The target is a Fur family transcriptional regulator from Kitasatospora.

Target sequence: MTRPPEPAARAGRESPQQALVRRTLAACPGFTSAQLLHLRMASAGTGVSLSTVYRTLASLTGAGLVDVVRDDSGERLYRHRPGPGHRHYLICRRCGHSLAVDSAEVETWAARTAGRSGFADVHHRVELHGTCPACLTGRADEEPRPGGR

Starting binder: GPEEIERLRRLAARNVKKLFNLAADHVDDVAPEEQDKFVDAATELQFLLDYGGPELYEAIADKADKLIDAFERAVEEYRRQ

This is the structural model for those sequences.
Amino acid sequence: MTRPPEPAARAGRESPQQALVRRTLAACPGFTSAQLLHLRMASAGTGVSLSTVYRTLASLTGAGLVDVVRDDSGERLYRHRPGPGHRHYLICRRCGHSLAVDSAEVETWAARTAGRSGFADVHHRVELHGTCPACLTGRADEEPRPGGR
Amino acid sequence: GPEEIERLRRLAARNVKKLFNLAADHVDDVAPEEQDKFVDAATELQFLLDYGGPELYEAIADKADKLIDAFERAVEEYRRQ
């Protein structure tokens, strides 16, 4: 007589807190920091702590549901991943505004390069960093902001 | 002078941001209770930086620096388990 197997990995089921973080993040227009995400959640009446937000974002990133990049200051910025497959982004170094720049040509080049190499389990990530039109005109930076940026 | 105050503000801001970055980078490298304590302390320092006035800038920078050291030691200790 055998025991039932242990339940599938815990990452197979999304907790209520994970769903709330993911949904709030999905409503953000670009990459955002954990602190700003937490502020948005608090403003909506949610009592989730910032440390819980950090832990949840790490779990969602590990599950492939969130993309992470770093800004010029080294701060992690997060964005909801709407579907399977990885995404490539053009990211404003000033404000975090981002555009998906996925390209079949990049994917084909990456696959061909990996195939010719003989390497296994090849991964790639392409990030383009620049300054968005709003930051080039200075409008995004003209108003005072708490904490400086 | 005003330039000295601004330098201290920038140092305090840099140290507090580094502490938050460490907390985000090492989520799985400390006990949750330890992360809670460090995030709470960093949040308090950020509040003082934003609202506490320039006399606090040097103290904020010093405290954040000590918390960075303490957090890094906690990460090392946890990983050795």

All structures and changes in binding described here are computed, not measured.

## Trial 1: Lys17 and Ala24

The binder's first helix takes two mutations, Lys17 to Arg and Ala24 to Pro. Lys17 touches target Ser73 and forms a salt bridge with Glu75, while Ala24 rests on target Tyr54.

The result is a far poorer predicted binder, so the starting design stays. The variant cannot be placed reliably on the target. Proline may disrupt the helix, though its effect cannot be separated from the arginine's.

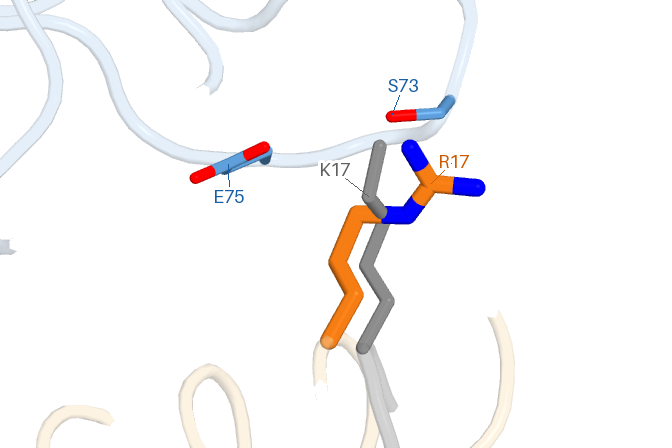
Lys17 to Arg near target Ser73 and Glu75, with the old side chain gray, the new one orange and target residues blue. In every panel, a dashed line is a polar contact in that particular model; only those that persist from model to model count as bonds in the text.

## Trial 2: Tyr51 and Tyr78

Next come Tyr51 to Asn in the binder's second helix and Tyr78 to Lys in its third. Neither tyrosine touches the target consistently.

This is a predicted gain, and both mutations are carried forward. The new residues make no lasting target contact either, and binder Val39 loses touch with target Ser51, so the contacts do not explain the improvement.

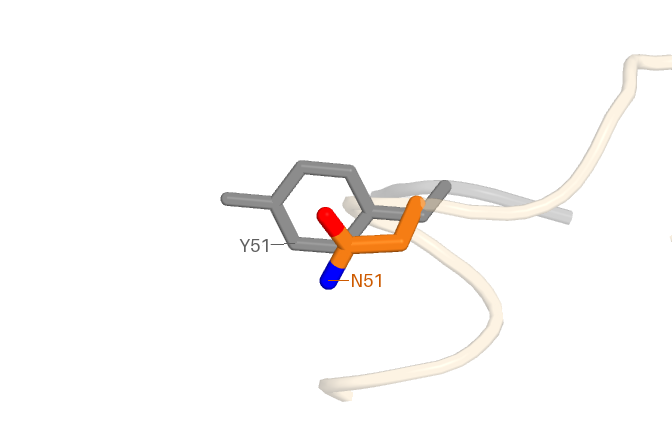
Tyr51 to Asn, with no target residue near enough to draw.

## Trial 3: Asp28

Asp28 to Phe changes a binder loop residue with no regular partner on the target.

Predicted affinity is about the same, and Asp28 stays. The ring reaches target Ala58, but binder Gln35 loses its hydrogen bond to target Arg55, so the two effects may cancel.

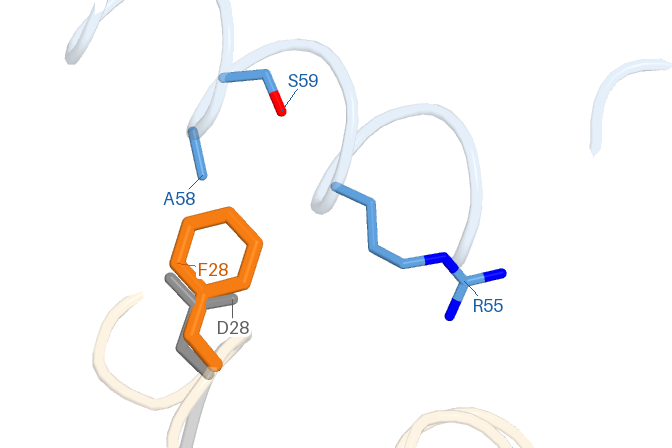
Asp28 to Phe beside target Arg55, Ala58 and Ser59.

## Trial 4: Val27

Val27 to Ile adds a carbon to a binder loop residue nestled against target Tyr54, Arg55 and Ala58.

The calculation disfavors it, and valine is retained. Isoleucine keeps Tyr54 and Arg55 but loses Ala58. Elsewhere, binder Ala24 and Val39 pick up target Arg76 and Ser51, respectively, suggesting that the extra bulk shifts how the binder sits.

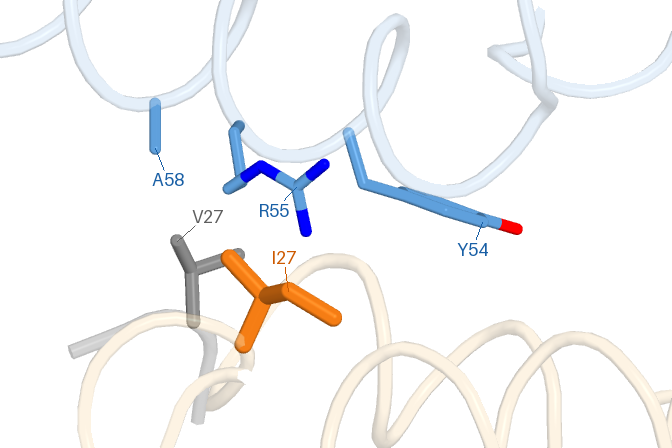
Val27 to Ile with target Tyr54, Arg55 and Ala58.

## Trial 5: Asn21 and Ala24

Asn21 to Asp is paired with Ala24 to Ile. Binder Asn21 hydrogen-bonds to the backbone of target Ser73 and touches Glu75, and Ala24 lies against target Tyr54.

A large predicted loss rules the pair out, and no dependable binding arrangement emerges. Aspartate may be repelled by Glu75, isoleucine may crowd Tyr54, or both.

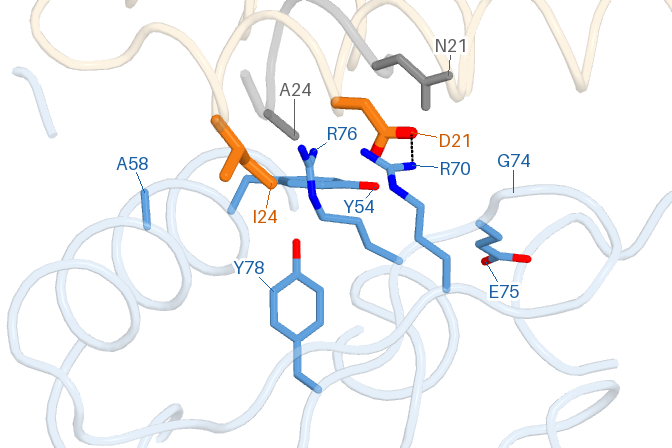
Asn21 to Asp and Ala24 to Ile among target residues including Tyr54, Glu75 and Arg76.

## Trial 6: Val27 and Gln35

The binder mutations are Val27 to Leu and, in the second helix, Gln35 to Trp. The valine contacts target Tyr54, Arg55 and Ala58, and the glutamine hydrogen-bonds to Arg55.

Predicted affinity decreases sharply, and neither is kept. Trp35 lies against target Ser51 and Tyr54, but Leu27 retains only Arg55, and binder Ala23 and Val39 both lose Tyr54. The larger side chains probably disturb the fit around that tyrosine.

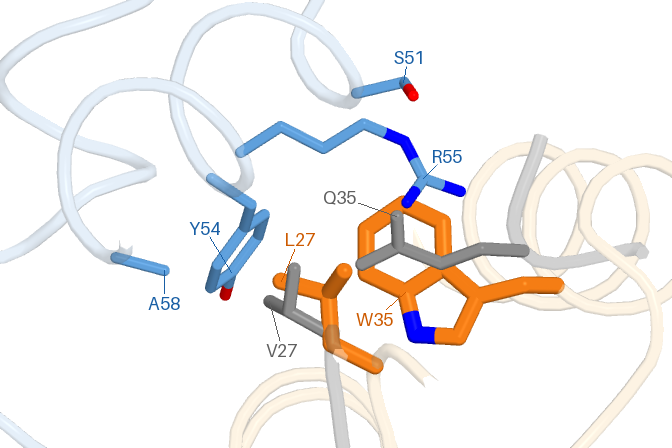
Val27 to Leu and Gln35 to Trp with target Ser51, Tyr54, Arg55 and Ala58.

## Trial 7: Val27 and Val39

Val27 to Ala and Val39 to Ala shorten two binder side chains that meet target Tyr54. Val27 also touches target Arg55 and Ala58, and Val39, in the second helix, touches target Leu50.

The pair is predicted to be very damaging and is dropped. With no trustworthy model of the complex, the likely explanation is lost hydrophobic packing at one or both sites.

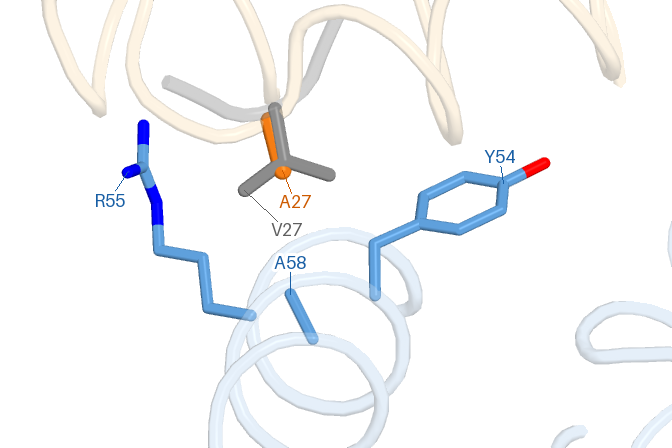
Val27 to Ala near target Tyr54, Arg55 and Ala58.

## Trial 8: Gln35

Binder Gln35 to Tyr replaces the side chain that hydrogen-bonds to target Arg55 with an aromatic one.

This is a better predicted binder and becomes the best design so far. Tyr35 settles against target Ser51 and Tyr54, while Arg55 now hydrogen-bonds to the backbone of binder Pro32. Binder Lys17 gains a hydrogen bond to target Ser73, although Asn21 loosens its contact with target Glu75. The ring plausibly buries more surface while still leaving Arg55 a partner.

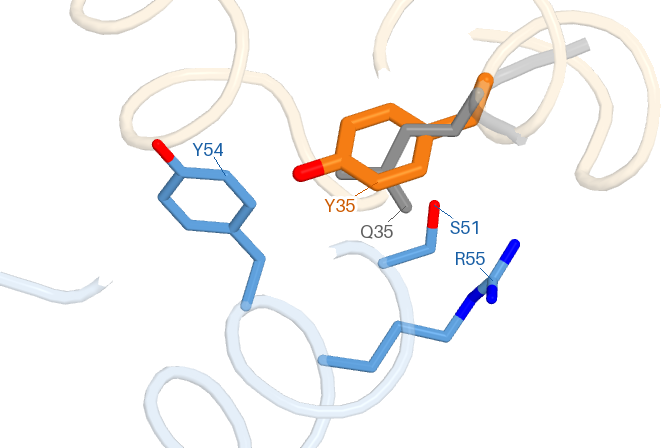
Gln35 to Tyr with target Ser51, Tyr54 and Arg55.

## Trial 9: Phe20 and Val39

Phe20 to Tyr comes with Val39 to Asp. Both original binder residues touch target Leu50, with Phe20 also meeting the target's own Gln35 and Val39 meeting its Tyr54.

The calculation strongly disfavors the pair, which is discarded. Where this variant would sit is uncertain. Burying a charge beside Leu50 is probably costly, though the added hydroxyl could also contribute.

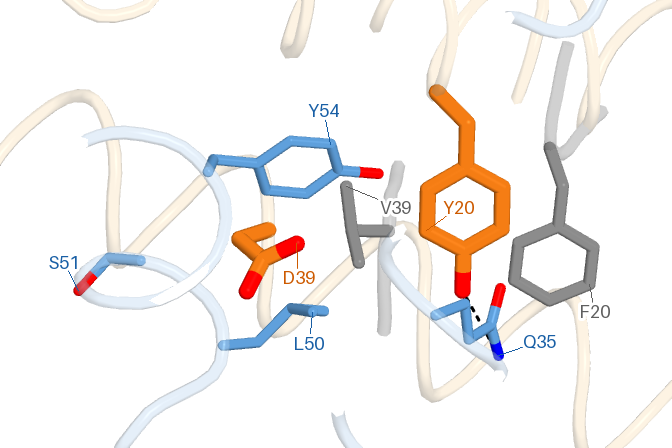
Phe20 to Tyr and Val39 to Asp with target Gln35, Leu50, Ser51 and Tyr54.

## Trial 10: Asn21 and Ala24

Asn21 to Leu is combined with Ala24 to Ile. In the best design so far, Asn21 only grazes target Ser73, Gly74 and Glu75, while Ala24 sits against target Tyr54 and Arg76.

The predicted loss is large, and both are rejected. Leu21 just brushes Glu75. Ile24 keeps Tyr54 and makes a backbone hydrogen bond to Arg76, but binder Lys17 loses its packing with Ser73 and its salt bridge to Glu75. Both pairs containing Ile24 fare badly, which suggests crowding there without isolating it.

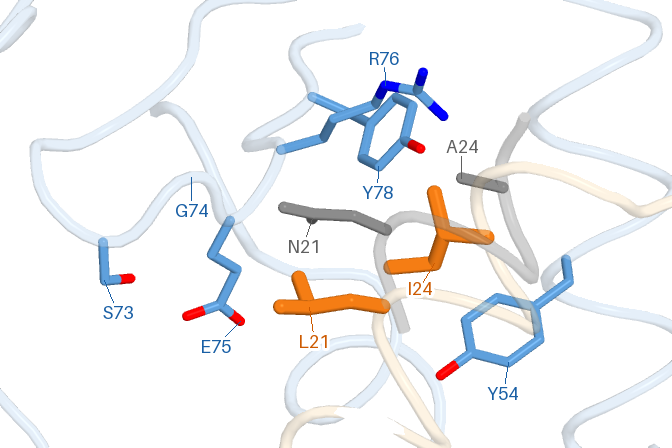
Asn21 to Leu and Ala24 to Ile near target residues including Tyr54, Ser73, Glu75 and Arg76.

## Trial 11: Tyr35

Tyr35 to Trp enlarges the binder ring that rests on target Ser51 and Tyr54.

It makes a much poorer predicted binder, so tyrosine stays. Tryptophan keeps those contacts and adds target Arg55, and binder Phe20 gains Tyr54. However, binder Ala23 and Val27 lose Tyr54, and Lys17 loses its hydrogen bond to target Ser73. The larger ring seems to fit at the expense of the surrounding interface.

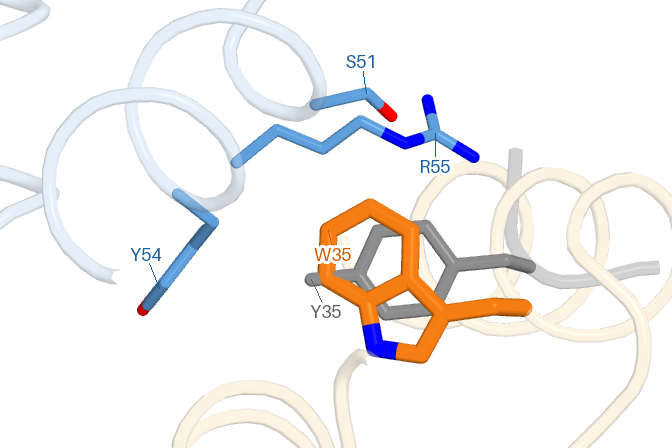
Tyr35 to Trp beside target Ser51, Tyr54 and Arg55.

## Trial 12: Pro32

Pro32 to Phe alters a residue in the binder's second helix whose backbone hydrogen-bonds to target Arg55.

The mutation is predicted to be tolerated, without enough benefit to be adopted. The hydrogen bond survives, presumably because it needs no particular side chain, and the ring's added contact with Arg55 appears to be worth little.

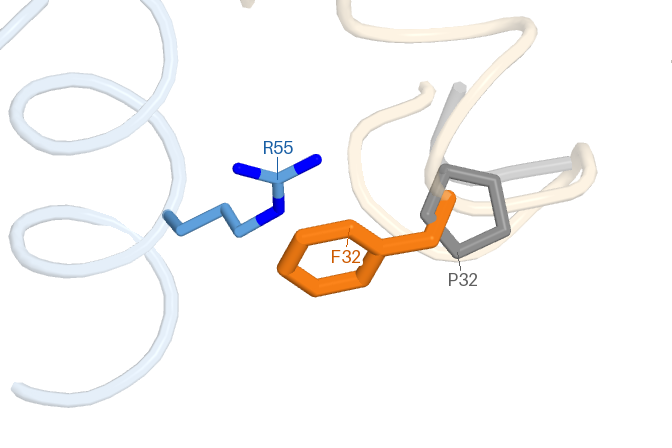
Pro32 to Phe next to target Arg55.

## Trial 13: Tyr57

Tyr57 to Gln changes a residue in the binder's third helix that has no persistent target contact.

Predicted binding hardly moves, and Tyr57 remains. Glutamine finds no partner either, which probably explains the result, although binder Lys17 packs less closely with target Ser73.

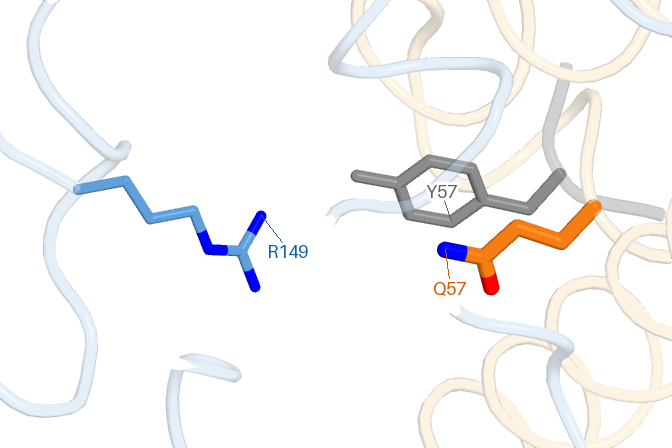
Tyr57 to Gln with target Arg149.

## Trial 14: Pro54

Pro54 to Ile, also in the binder's third helix, replaces another residue without a stable hold on the target.

The calculation is indifferent, so proline stays. Isoleucine likewise fails to engage the target. Binder Lys17 loses its hydrogen bond to target Ser73, suggesting that this bond alone matters little.

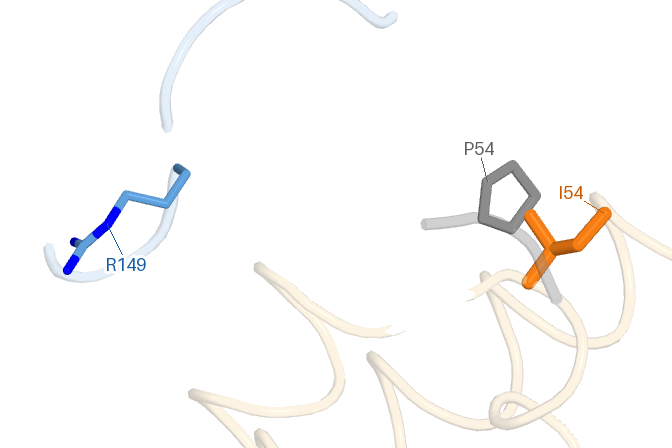
Pro54 to Ile with target Arg149.

## Trial 15: Gly53

Gly53 to Asp adds a charge to a binder loop, where glycine makes no sustained target contact.

There is no clear predicted gain or loss, and the mutation is left out. Contacts are unchanged, as expected for a position outside the interface.

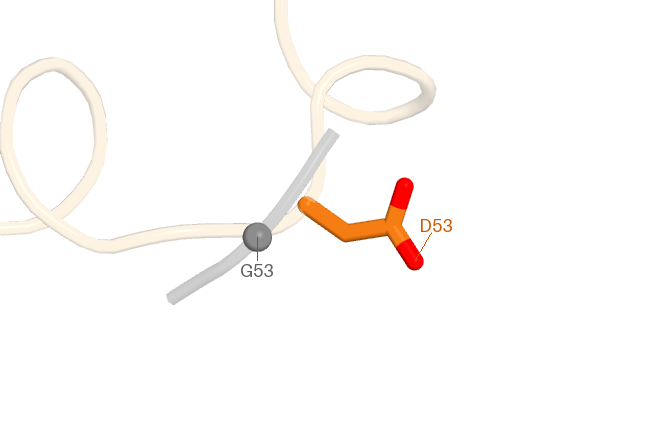
Gly53 to Asp, with no target residue close enough to show.

## Trial 16: Ala23 and Tyr35

Ala23 to Ser accompanies Tyr35 to Ala. Both original binder residues lean on target Tyr54, and Tyr35 also covers target Ser51.

Predicted affinity decreases greatly, and neither is retained. Ser23 still meets Tyr54, but Ala35 only skims target Arg55. Binder Lys17 lets go of target Ser73, and Val27 of target Ala58. Removing the ring is the likelier cause, though serine may share the blame.

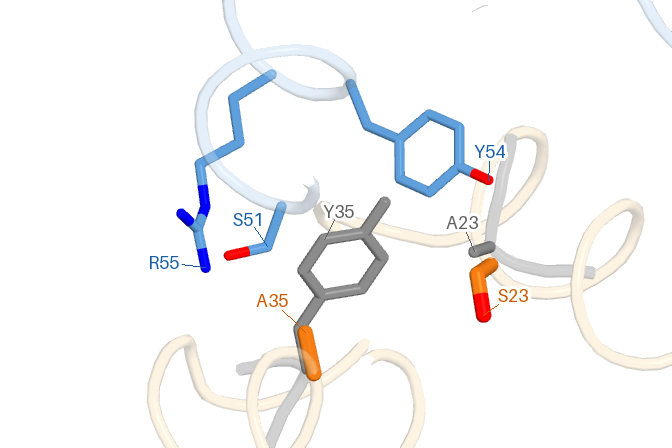
Ala23 to Ser and Tyr35 to Ala with target Ser51, Tyr54 and Arg55.

## Trial 17: Ala24

Ala24 to Met lengthens the binder side chain facing target Tyr54 and Arg76.

This single mutation is predicted to be highly damaging, so alanine stays. Methionine touches the same residues, and binder Lys17 gains a hydrogen bond to the backbone of target Ser73. However, the salt bridges from Lys17 to target Glu75 and from binder Asp25 to target Arg70 disappear. Bulk here probably pushes the first helix out of position, consistent with the isoleucine trials.

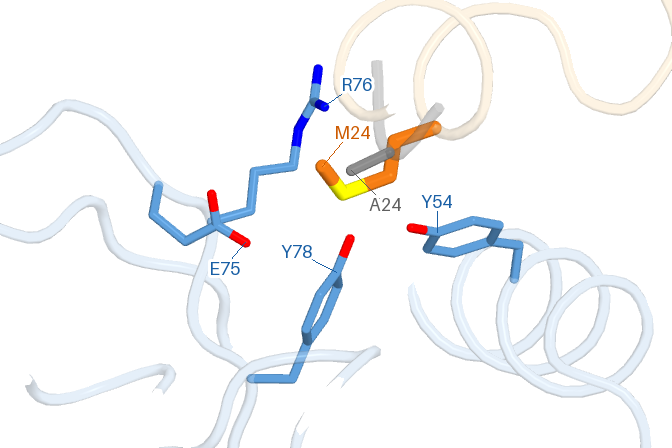
Ala24 to Met among target Tyr54, Glu75, Arg76 and Tyr78.

## Trial 18: Pro32 and Asp69

Pro32 to Glu is tried with Asp69 to His. The backbone of binder Pro32 hydrogen-bonds to target Arg55, while Asp69, in the third helix, has no regular target contact.

The pair is roughly neutral in the calculation and is not carried forward. Glu32 lies against Arg55 and trades the backbone bond for a salt bridge, perhaps an even exchange. Binder Asn21 gains packing with target Glu75, while Lys17 loses packing with target Ser73.

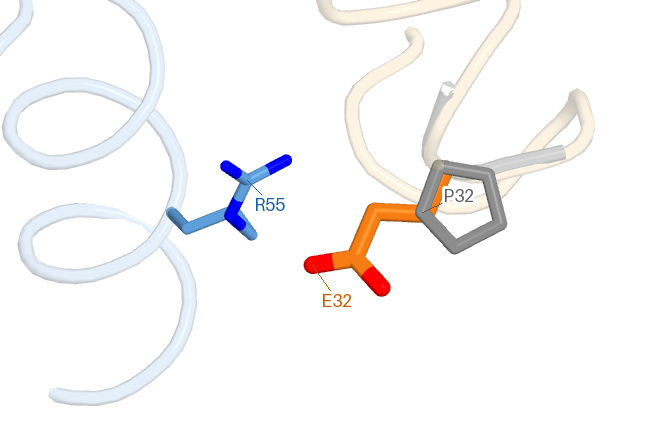
Pro32 to Glu next to target Arg55.

## Trial 19: Tyr35

Tyr35 to Phe removes the hydroxyl from the binder ring lying on target Ser51 and Tyr54.

Predicted affinity is essentially unchanged, and tyrosine is kept. Phenylalanine makes the same contacts, implying that the ring supplies the benefit and the hydroxyl is dispensable.

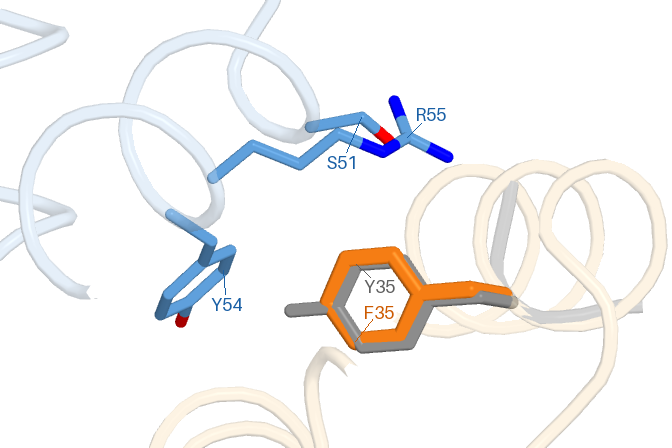
Tyr35 to Phe with target Ser51, Tyr54 and Arg55.

## What the predictions favor

The best design overall comes from trial 8. It carries Gln35 to Tyr, Tyr51 to Asn and Tyr78 to Lys, and is a far better predicted binder than the start, with a confidently modelled interface.

Final binder: GPEEIERLRRLAARNVKKLFNLAADHVDDVAPEEYDKFVDAATELQFLLDNGGPELYEAIADKADKLIDAFERAVEEKRRQ

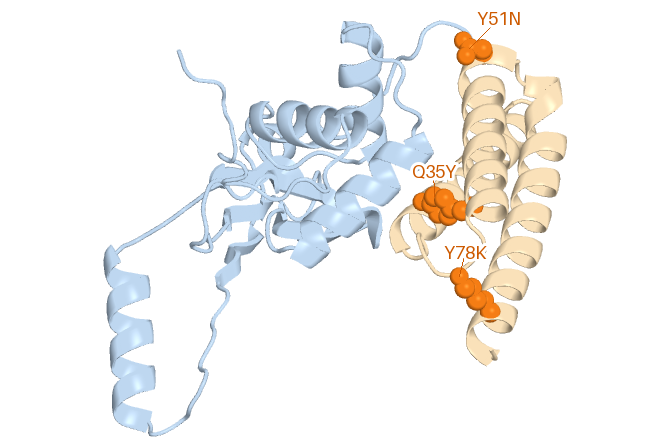
The final complex, with the target pale blue, the binder pale orange and the side chains that differ from the start as orange spheres.

The predictions favor a close hydrophobic fit around target Tyr54 and Leu50, supplied by binder Phe20, Ala23, Ala24, Val27, Tyr35 and Val39. Size matters: among the residues tried, binder position 35 does best with a single aromatic ring, position 24 with alanine and position 27 with valine. Support for keeping Phe20, Ala23 and Val39 is less direct, since they change only in paired mutations.

Complementary charges surround this patch in the model. Binder Lys17 pairs with target Glu75, Asp25 with target Arg70 and Arg76, and Asp36 with target Arg55, while also hydrogen-bonding to target Ser51. Binder positions 28, 32, 53, 54, 57 and 69 tolerate the substitutions tried.

The calculations argue against extra bulk at binder positions 24 and 27, against tryptophan at 35 and, more tentatively, against proline at 24, alanine at 27 or 35, and a smaller or charged residue at 39. They favor filling the space beside target Tyr54 without dislodging the binder side chains already gathered there.